User: The target is the rRNA maturation RNase YbeY from Candidatus Roizmanbacteria.

Target sequence: MINIYGSSRYKINKKGLKKFAQSVLDRYQIGKIANVNIALVGKRKMIELASKYKDENVALPVLSFSYYQDKTTSDNTLGEVVICYPQAVILAAQREKRVDQMFNTLVEHGIQNLFTK

Starting nanobody, numbered sequentially: QVQLQESGGGLVQPGGSLRLSCAASGDTSNIFLMGWYRQAPGHQRELVAVKLGERNTLYTESVKGRFTISRDNARKMVYLQMNSLKPEDTAVYYCNAKSLGPDSNDLDFDTYWGQGTQVTVSS

Computed backbone of the complex, before any changes:
């Protein structure tokens, strides 16, 4: 299951992004039981997160936070993928891609980072 | 290439226990996911338990609290301890692994399956 959070001021195709993110989990054959949270944030919030958790003082386009699970827990939430909306838009322009394509790319990398690192 | 070999299946009474083992051989250095899937006759193959990376573990709801997956990286082994077995756990159990490709920095991976081991839970 994919849950998307963020201010309504961030104009994205949430339904399309949710469907794409679910297809990523399905490709790993975990999509029936795995949950992932996706959060859309602004530049200031991303700088805060990158500084606090990654020792970086820049607004990254995406960050992933893996949740550690006790083997007795029933919660199959892998973690959270945080996307900096303004940085994603800038990156899309720099790479000459549509914004929705850039969000799909960032979400896919973010999900992969939850379980390959 | 990775080869997977399951063992430890068999016939057991309801409430009993079994421990499945899976040995990985070949190019195992880039494996990032190992675990167990099962398939009962007339059903689709379903996830039972997987380890993703070093710390994430997933269980299907019907086995939580009864099954425990563990991994021995030194021996390239994954285990499934199955307790409080029920007739509905009867299936062929398959070991699964996913490995990053040699040149991959991103999204490409290969999937490997074992041959399967039968688990039968009946009185």
């Amino acid at each position: 299951m994919i849950n998307i959070y963020g201010s309504s001021r961030y104009k994205i195709n949430k339904k399309g992004l949710k469907k794409f993110a679910q297809s990523v989990l399905d490709r790993y054959q975990i999509g029936k039981i795995a949950n992932v949270n996706i959060a859309l944030v602004g530049k200031r919030k991303m700088i805060e997160l990158a500084s606090k958790y990654k020792d970086e003082n820049v607004a990254l386009p995406v960050l992933s936070f893996s949740y550690y699970q006790d083997k007795t827990t029933s919660d199959n939430t892998l973690g959270e993928v945080v996307i900096c909306y303004p940085q994603a838009v800038i990156l899309a322009a720099q790479r000459e891609k549509r914004v929705d394509q850039m969000f799909n790319t960032l979400v896919e990398h973010g999900i992969q980072n939850l379980f390959t690192k | 290439q990775v080869q997977l070999q399951e063992s430890g299946g068999g016939l057991v009474q309801p409430g009993g226990s079994l421990r499945l083992s899976c040995a990985a051989s070949g190019d195992t250095s880039n494996i990032f996911l190992m675990g167990w899937y099962r398939q009962a006759p007339g059903h689709q193959r379903e996830l039972v338990a997987v380890k993703l990376g070093e710390r994430n573990t997933l269980y299907t709801e019907s086995v939580k609290g009864r099954f425990t997956i563990s991994r021995d990286n030194a021996r390239k082994m994954v285990y499934l301890q199955m307790n409080s077995l029920k007739p509905e756990d009867t299936a062929v159990y398959y070991c699964n692994a996913k490995s990053l490709g040699p040149d991959s920095n991103d999204l490409d991976f290969d999937t490997y399956w074992g041959q399967g081991t039968q688990v039968t839970v009946s009185s």

Model: All structures and binding effects here are computed, not measured.

User: The first variant puts tyrosine in place of Asn96 and phenylalanine in place of Leu107, both in CDR3. Asn96 grazes target Gln29, while Leu107 rests against target Glu108 and His109.

Model: Predicted binding is much weaker, and no reliable pose emerges. One or both rings may be too bulky.

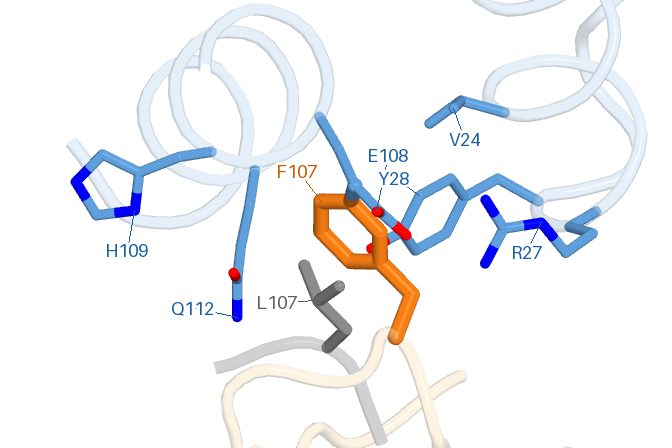
Phenylalanine in place of Leu107 near target Glu108 and His109, with the old side chain gray, the new one orange and target residues blue. In every panel, a dashed line is a polar contact in that particular model; some don't hold up in repeat predictions, and the text doesn't count them.

User: What about asparagine in place of Phe32 and isoleucine in place of Asp106? Phe32, in CDR1, contacts target Tyr28, Phe115 and Thr116; Asp106's backbone hydrogen-bonds to target Gln112.

Model: The pair is expected to hurt, and the pose is uncertain. A small amide probably cannot cover that aromatic patch as phenylalanine does.

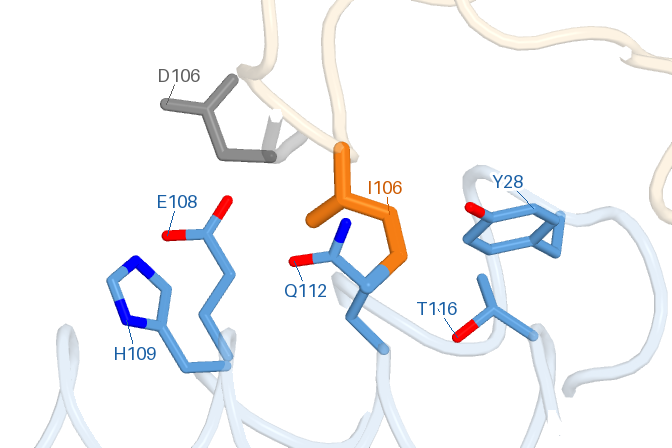
Isoleucine in place of Asp106, near target Gln112.

User: And methionine in place of Leu33, with isoleucine in place of Leu52 in CDR2? Leu33 brushes target Tyr28 and Ile30; Leu52 leans on target Phe115.

Model: Predicted affinity increases, and this becomes the working design. Met33 packs against target Tyr28, and Ile52 retains Phe115, although nanobody Gly53 loses its backbone hydrogen bond there. Methionine's longer reach may help, but the edits come together.

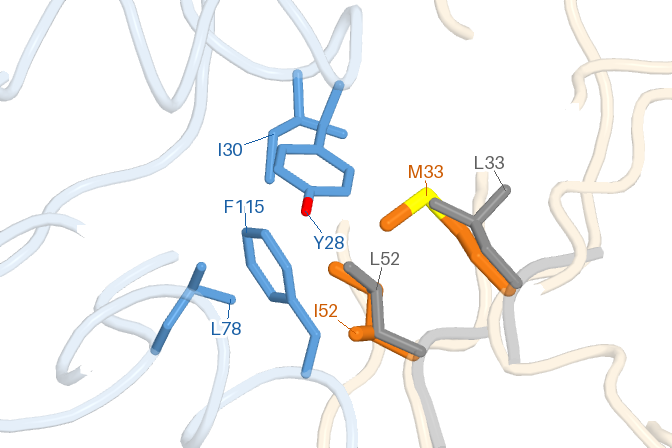
Isoleucine in place of Leu52 and methionine in place of Leu33, with target Tyr28, Ile30 and Phe115.

User: Consider serine in place of Leu58, valine in place of Tyr59, tyrosine in place of Lys98 and histidine in place of Leu107. On the target, Leu58 touches Ile30, Ile33, Asn76 and Leu78; Tyr59's backbone bonds to Asn76; Lys98 lies against Tyr28 and hydrogen-bonds to Gln29; Leu107 meets Glu108, His109 and Gln112.

Model: That is a large predicted loss, without a dependable pose. Too many contacts change to single out a cause.

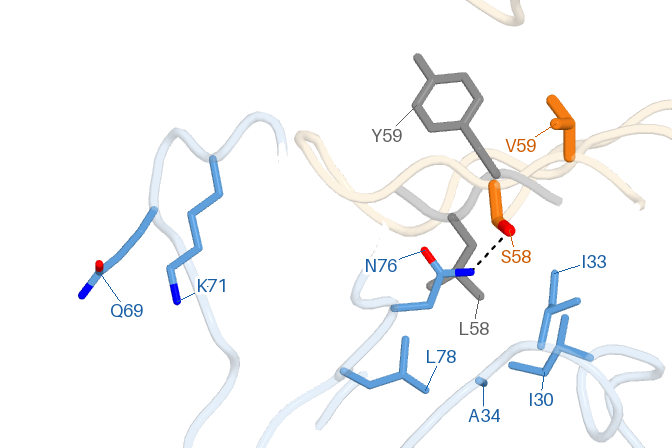
Serine in place of Leu58 and valine in place of Tyr59, near target Ile30, Asn76 and Leu78.

User: How about tyrosine in place of both Arg55 and Leu58, and serine in place of Phe109? Arg55 skims target Ser66 through Gln69, Leu58 occupies its largely hydrophobic patch, and Phe109 covers target Arg27 and Tyr28.

Model: These are predicted to be very harmful, leaving the pose unresolved. Tyrosine may crowd Leu58's site, while serine removes an aromatic contact.

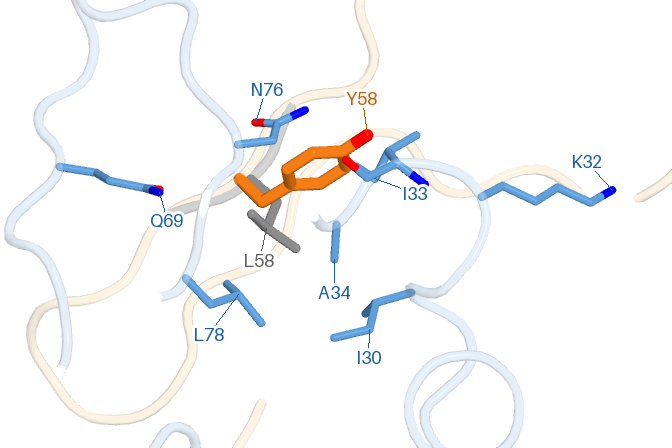
Tyrosine in place of Leu58, laid onto the earlier design's pose near target Ile30, Ile33 and Leu78.

User: Take leucine back in place of Met33, and histidine in place of Lys98. Both current residues touch target Tyr28, and Lys98 also bonds to Gln29.

Model: Predicted affinity decreases sharply. Leu33 only grazes target Ile30. His98 hydrogen-bonds to target Tyr28's backbone instead of Gln29, and nanobody Phe109 loses target Arg27. Reduced packing around Tyr28 is a plausible cause.

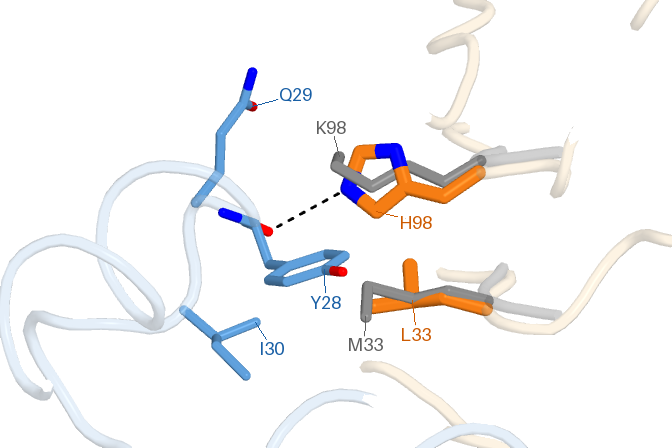
Histidine in place of Lys98 and leucine in place of Met33, beside target Tyr28, Gln29 and Ile30.

User: What happens with leucine in place of Thr57, proline in place of Asp103, glycine in place of Ser104 and aspartate in place of Thr111? Thr57's backbone bonds to target Gln69, Thr111 brushes target Gln29, and the others make no lasting contact.

Model: Predicted binding is stronger, so all four join the working design. The new residues hardly touch the target, and Thr57's bond disappears. However, nanobody Met33 gains target Phe115, and nanobody Asn56 hydrogen-bonds to target Ser66. The effect may be indirect, through loop shape.

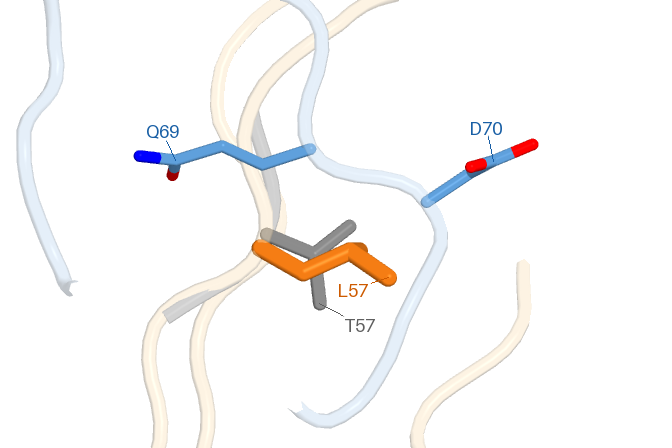
Leucine in place of Thr57, near target Gln69 and Asp70.

User: Suppose we have phenylalanine in place of Ile52, alanine in place of both Gly53 and Leu57, and glycine in place of Asp111. Ile52 contacts target Leu78 and Phe115; the others only skim target Phe115, Gln69 and Asn76, and Gln29, respectively.

Model: The result is a predicted loss. Phe52 keeps both partners, but nanobody Met33 loses target Tyr28, and nanobody Asn56 trades target Ser66 and Leu78 for backbone bonds to Tyr67 and Gln69. The larger ring may displace its neighbours.

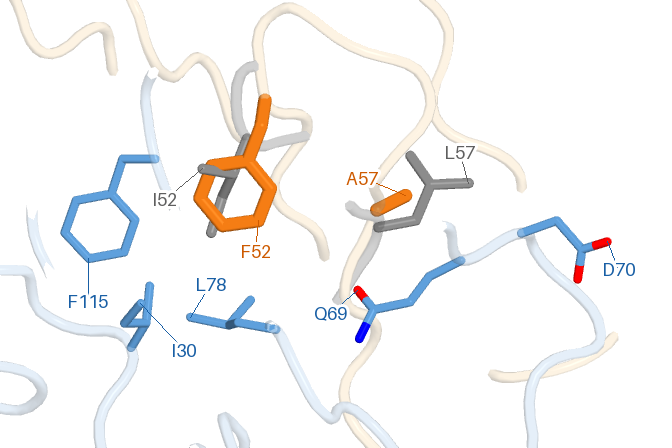
Phenylalanine in place of Ile52 and alanine in place of Leu57, with target Gln69, Leu78 and Phe115.

User: And threonine in place of Asn56, with glycine in place of Lys98? Asn56 bonds to target Ser66 and touches Leu78; Lys98 holds target Tyr28 and Gln29.

Model: They are expected to hurt badly, and no trustworthy pose appears. Glycine has neither lysine's packing surface nor its amine, and threonine may be too short.

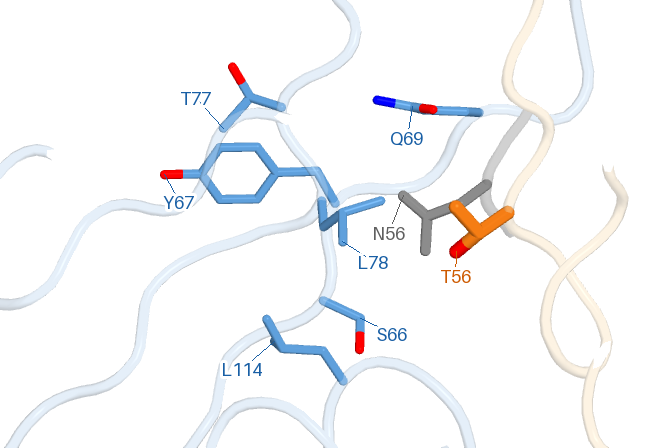
Threonine in place of Asn56, near target Ser66 and Leu78.

User: Next come aspartate in place of Ile52, tyrosine in place of Gly53, lysine in place of Leu57 and tryptophan in place of Tyr59. Ile52 packs against target Leu78 and Phe115, Gly53 and Leu57 make glancing contacts, and Tyr59's backbone bonds to target Asn76.

Model: Predicted binding is far weaker, with no settled pose. Burying a charge against hydrophobic residues is one likely cost.

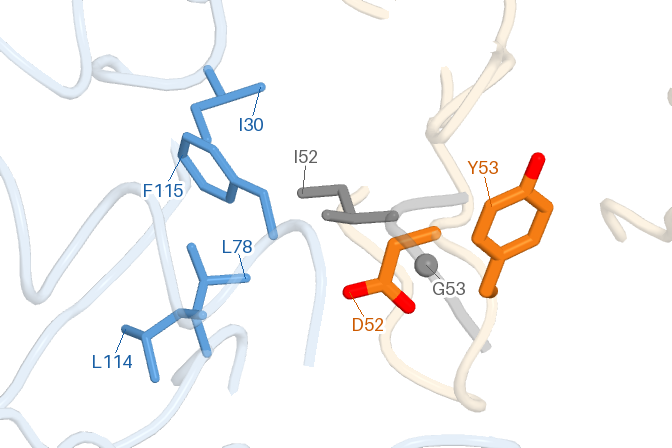
Aspartate in place of Ile52 and tyrosine in place of Gly53, laid onto the earlier design's pose near target Leu78 and Phe115.

User: What about aspartate in place of Ile52, glycine in place of Leu58, arginine in place of Leu100 and serine in place of Phe109? Their target contacts include Phe115, Ile30, Thr116 and Tyr28, respectively.

Model: Predicted affinity decreases greatly, and the pose is unreliable. Together these edits probably strip away too much hydrophobic contact.

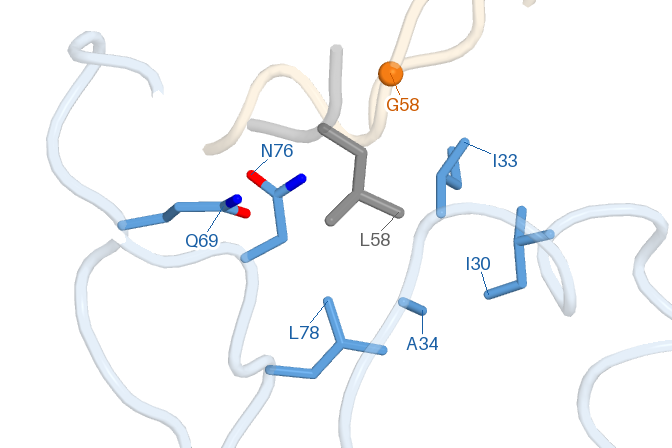
Glycine in place of Leu58, near target Ile30, Ile33 and Leu78.

User: Consider tryptophan in place of Phe32, phenylalanine in place of Met33, and leucine in place of both Ile52 and Phe109. Each current residue touches target Tyr28, Phe115 or both.

Model: This set is predicted to be very harmful and yields no convincing pose. All four stay hydrophobic, which suggests that shape matters too.

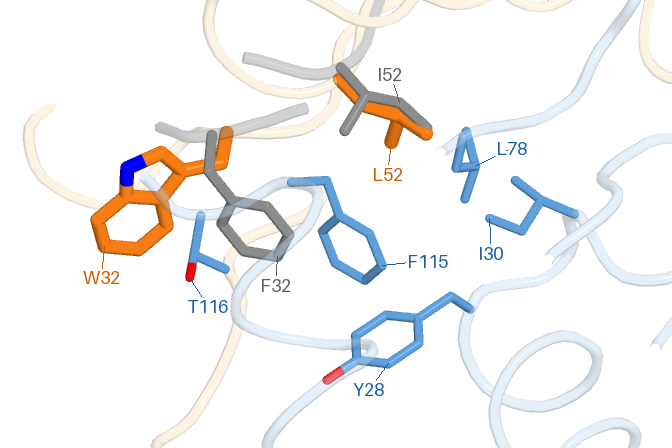
Leucine in place of Ile52 and tryptophan in place of Phe32, near target Tyr28 and Phe115.

User: How about methionine in place of Phe32, leucine in place of both Asn56 and Lys98, and serine in place of Asp111? On the target, Phe32 covers Tyr28, Phe115 and Thr116, Asn56 bonds to Ser66, Lys98 bonds to Gln29, and Asp111 grazes Gln29.

Model: The predicted loss is large. Met32 drops target Thr116, and both leucines forfeit the hydrogen bonds, though Ser111 forms one with target Gln29. Nanobody Met33, Tyr37 and Leu47 also lose packing, so the interface seems to loosen broadly.

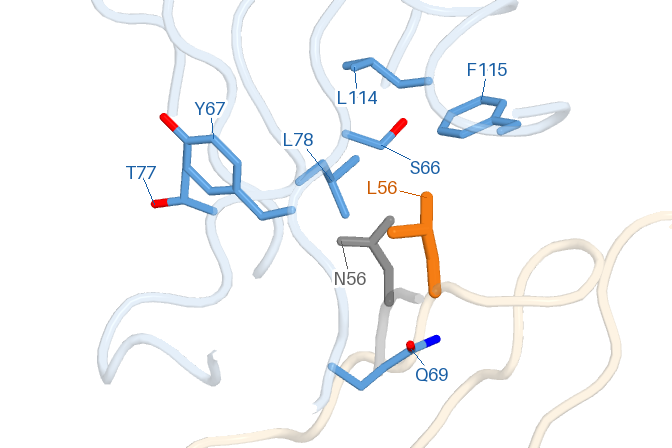
Leucine in place of Asn56, near target Ser66, Leu78 and Phe115.

User: And lysine in place of Leu57, glutamine in place of Leu58 and glutamate in place of Phe109? Leu57 skims target Gln69 and Asn76, Leu58's partners include target Ile30 and Leu78, and Phe109 covers target Arg27 and Tyr28.

Model: Predicted binding is much weaker. Lys57 forms a salt bridge with target Asp70, Gln58 hydrogen-bonds to target Asn76's backbone, and Glu109 to target Tyr28. Yet position 58 loses Ile30 and Leu78, and 109 loses Arg27. The polar links apparently cannot replace that packing.

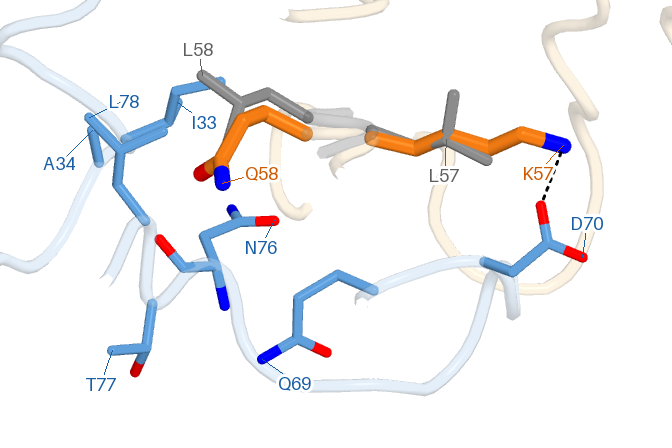
Glutamine in place of Leu58 and lysine in place of Leu57, with target Ile33, Asp70 and Asn76.

User: Take leucine in place of Ile52, isoleucine in place of Leu100 and lysine in place of Asp111. On the target, Ile52 touches Leu78 and Phe115, Leu100 touches Thr116, and Asp111 brushes Gln29.

Model: These are expected to hurt. Leu52 keeps target Phe115 but loses Leu78, while the other positions retain their contacts. Isoleucine's branching may fit better, though the charge reversal could also matter.

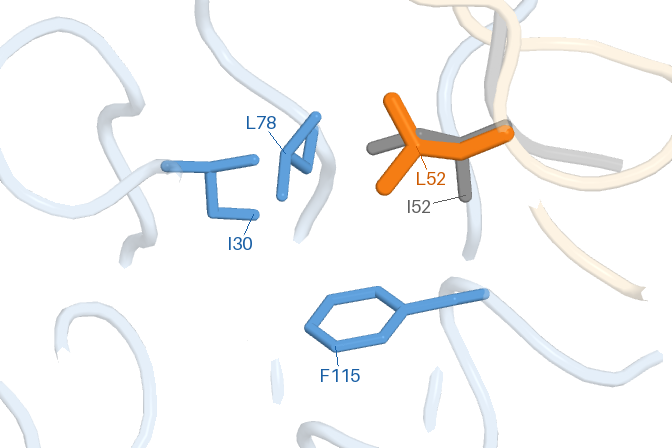
Leucine in place of Ile52, with target Ile30, Leu78 and Phe115.

User: What of tyrosine in place of Phe32, tryptophan in place of Glu54, threonine in place of Tyr59 and methionine in place of Lys98? Phe32 and Lys98 flank target Tyr28, Glu54 grazes target Lys117, and Tyr59's backbone bonds to target Asn76.

Model: Predicted affinity decreases steeply, and the pose is uncertain. Methionine lacks the amine that bonds to target Gln29, but any of the four could contribute.

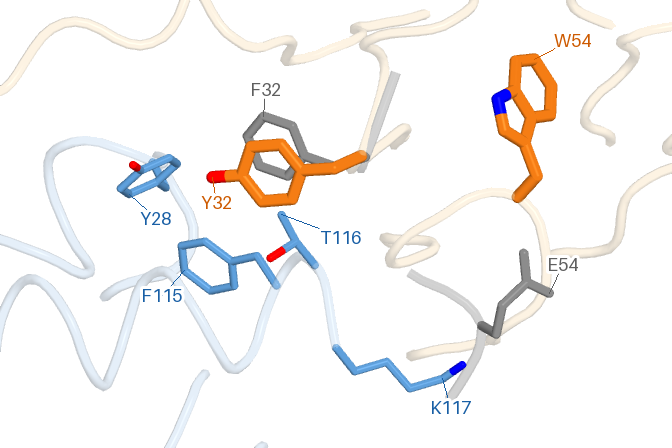
Tyrosine in place of Phe32 and tryptophan in place of Glu54, laid onto the earlier design's pose near target Tyr28 and Lys117.

User: Suppose we have arginine in place of Gly53, threonine in place of Arg55 and asparagine in place of Phe109. On the target, Gly53 skims Phe115, Arg55 rests on Tyr68, and Phe109 covers Arg27 and Tyr28.

Model: The combination is predicted to be harmful. Arg53 bonds to target Phe115's backbone and touches Thr116, and Thr55 makes a backbone bond with target Gln69. But Asn109 loses target Arg27 and nanobody Met33 loses target Tyr28, which may outweigh those additions.

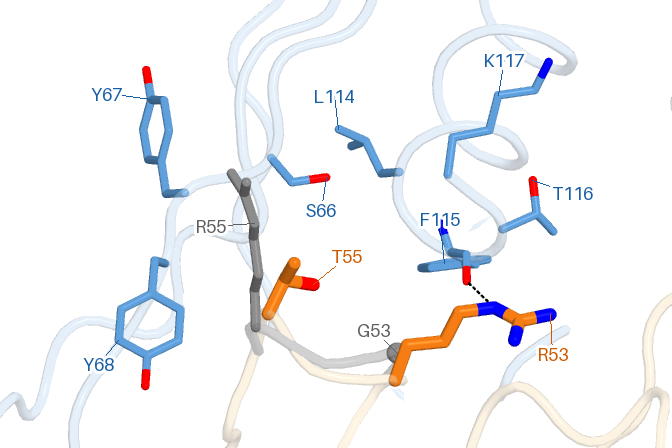
Threonine in place of Arg55 and arginine in place of Gly53, with target Tyr68, Phe115 and Thr116.

User: How about arginine in place of Asn56, tyrosine in place of Leu57 and serine in place of Leu58? On the target, Asn56 meets Ser66 and Leu78, Leu57 grazes Gln69 and Asn76, and Leu58 touches Ile30, Ile33, Asn76 and Leu78.

Model: That brings a large predicted loss. Arg56 keeps both partners and bonds to target Leu114's backbone, while Tyr57 lies along target Gln69, Asp70 and Lys71. Ser58, however, loses target Ile30 and Leu78, probably leaving a hydrophobic gap.

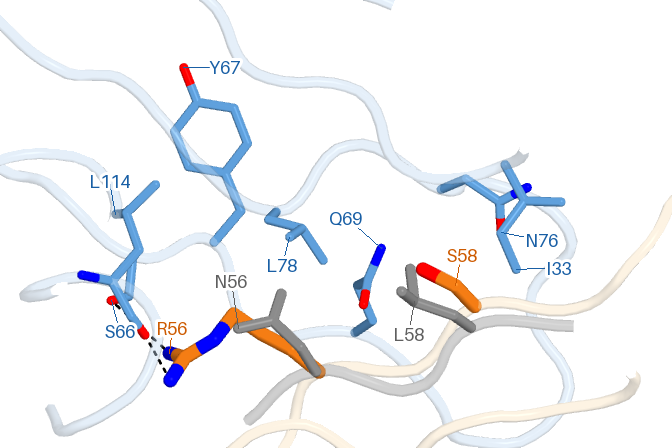
Arginine in place of Asn56 and serine in place of Leu58, with target Ile33, Ser66 and Leu78.

User: And phenylalanine in place of Leu57, leucine in place of Asp106 and serine in place of Leu107? Leu57 skims target Gln69 and Asn76, Asp106 now has no lasting contact, and Leu107 touches target Gln112 and bonds to it through the backbone.

Model: This is a predicted gain, and it becomes the working design. Phe57 packs against target Lys71, its backbone bonding to Gln69 and Ser74. Leu106 covers target Gln112, Phe115 and Thr116, with a backbone bond to Tyr28. Ser107 hydrogen-bonds to target Glu108 and Gln112, although nanobody Asn56 loses target Ser66. CDR3 seems better matched to the surface, but no edit is isolated.

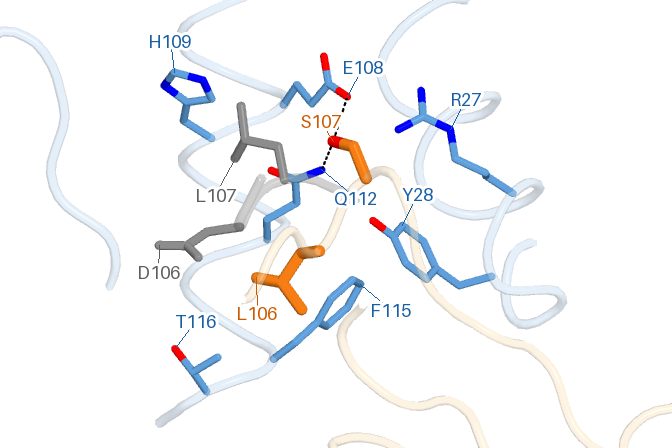
Serine in place of Leu107 and leucine in place of Asp106, with target Glu108, Gln112, Phe115 and Thr116.

User: Which design is best overall?

Model: That one, with Met33, Ile52, Phe57, Pro103, Gly104, Leu106, Ser107 and Asp111. Its predicted binding is much stronger than the starting nanobody's, and its modelled interface is moderately confident.

Final sequence: QVQLQESGGGLVQPGGSLRLSCAASGDTSNIFMMGWYRQAPGHQRELVAVKIGERNFLYTESVKGRFTISRDNARKMVYLQMNSLKPEDTAVYYCNAKSLGPPGNLSDFDDYWGQGTQVTVSS

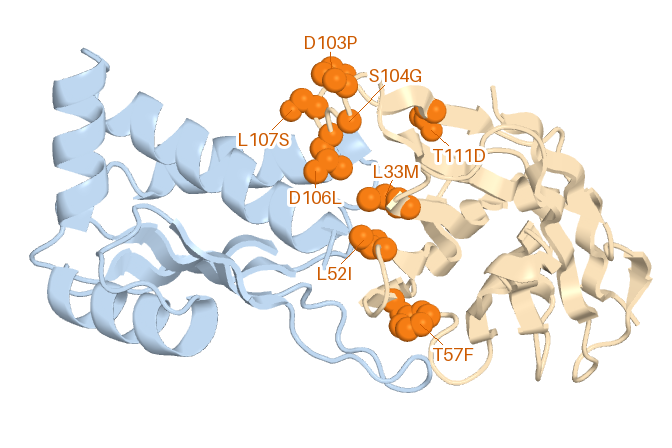
The final complex, with the target pale blue, the nanobody pale orange and side chains that differ from the start as orange spheres.

User: What does this target want from a binder?

Model: The predictions favor well-fitted hydrophobic cover for target Tyr28, Ile30, Leu78 and Phe115, supplied by nanobody Phe32, Met33, Ile52, Leu58, Leu106 and Phe109. Framework Tyr37 and Leu47 add contacts with target Gln29, Ile30 and Ile33.

Around that core, they favor nanobody Lys98 bonding to target Gln29, a small polar Ser107 facing target Glu108 and Gln112, Asn56 beside target Leu78, and aromatic Phe57 and Tyr59 along target Lys71.

They disfavor charge or extra bulk at nanobody position 52, replacing Phe32, Leu58, Lys98 or Phe109, and trading hydrophobic packing for hydrogen bonds or a salt bridge. Because every variant combines edits, these preferences remain inferences.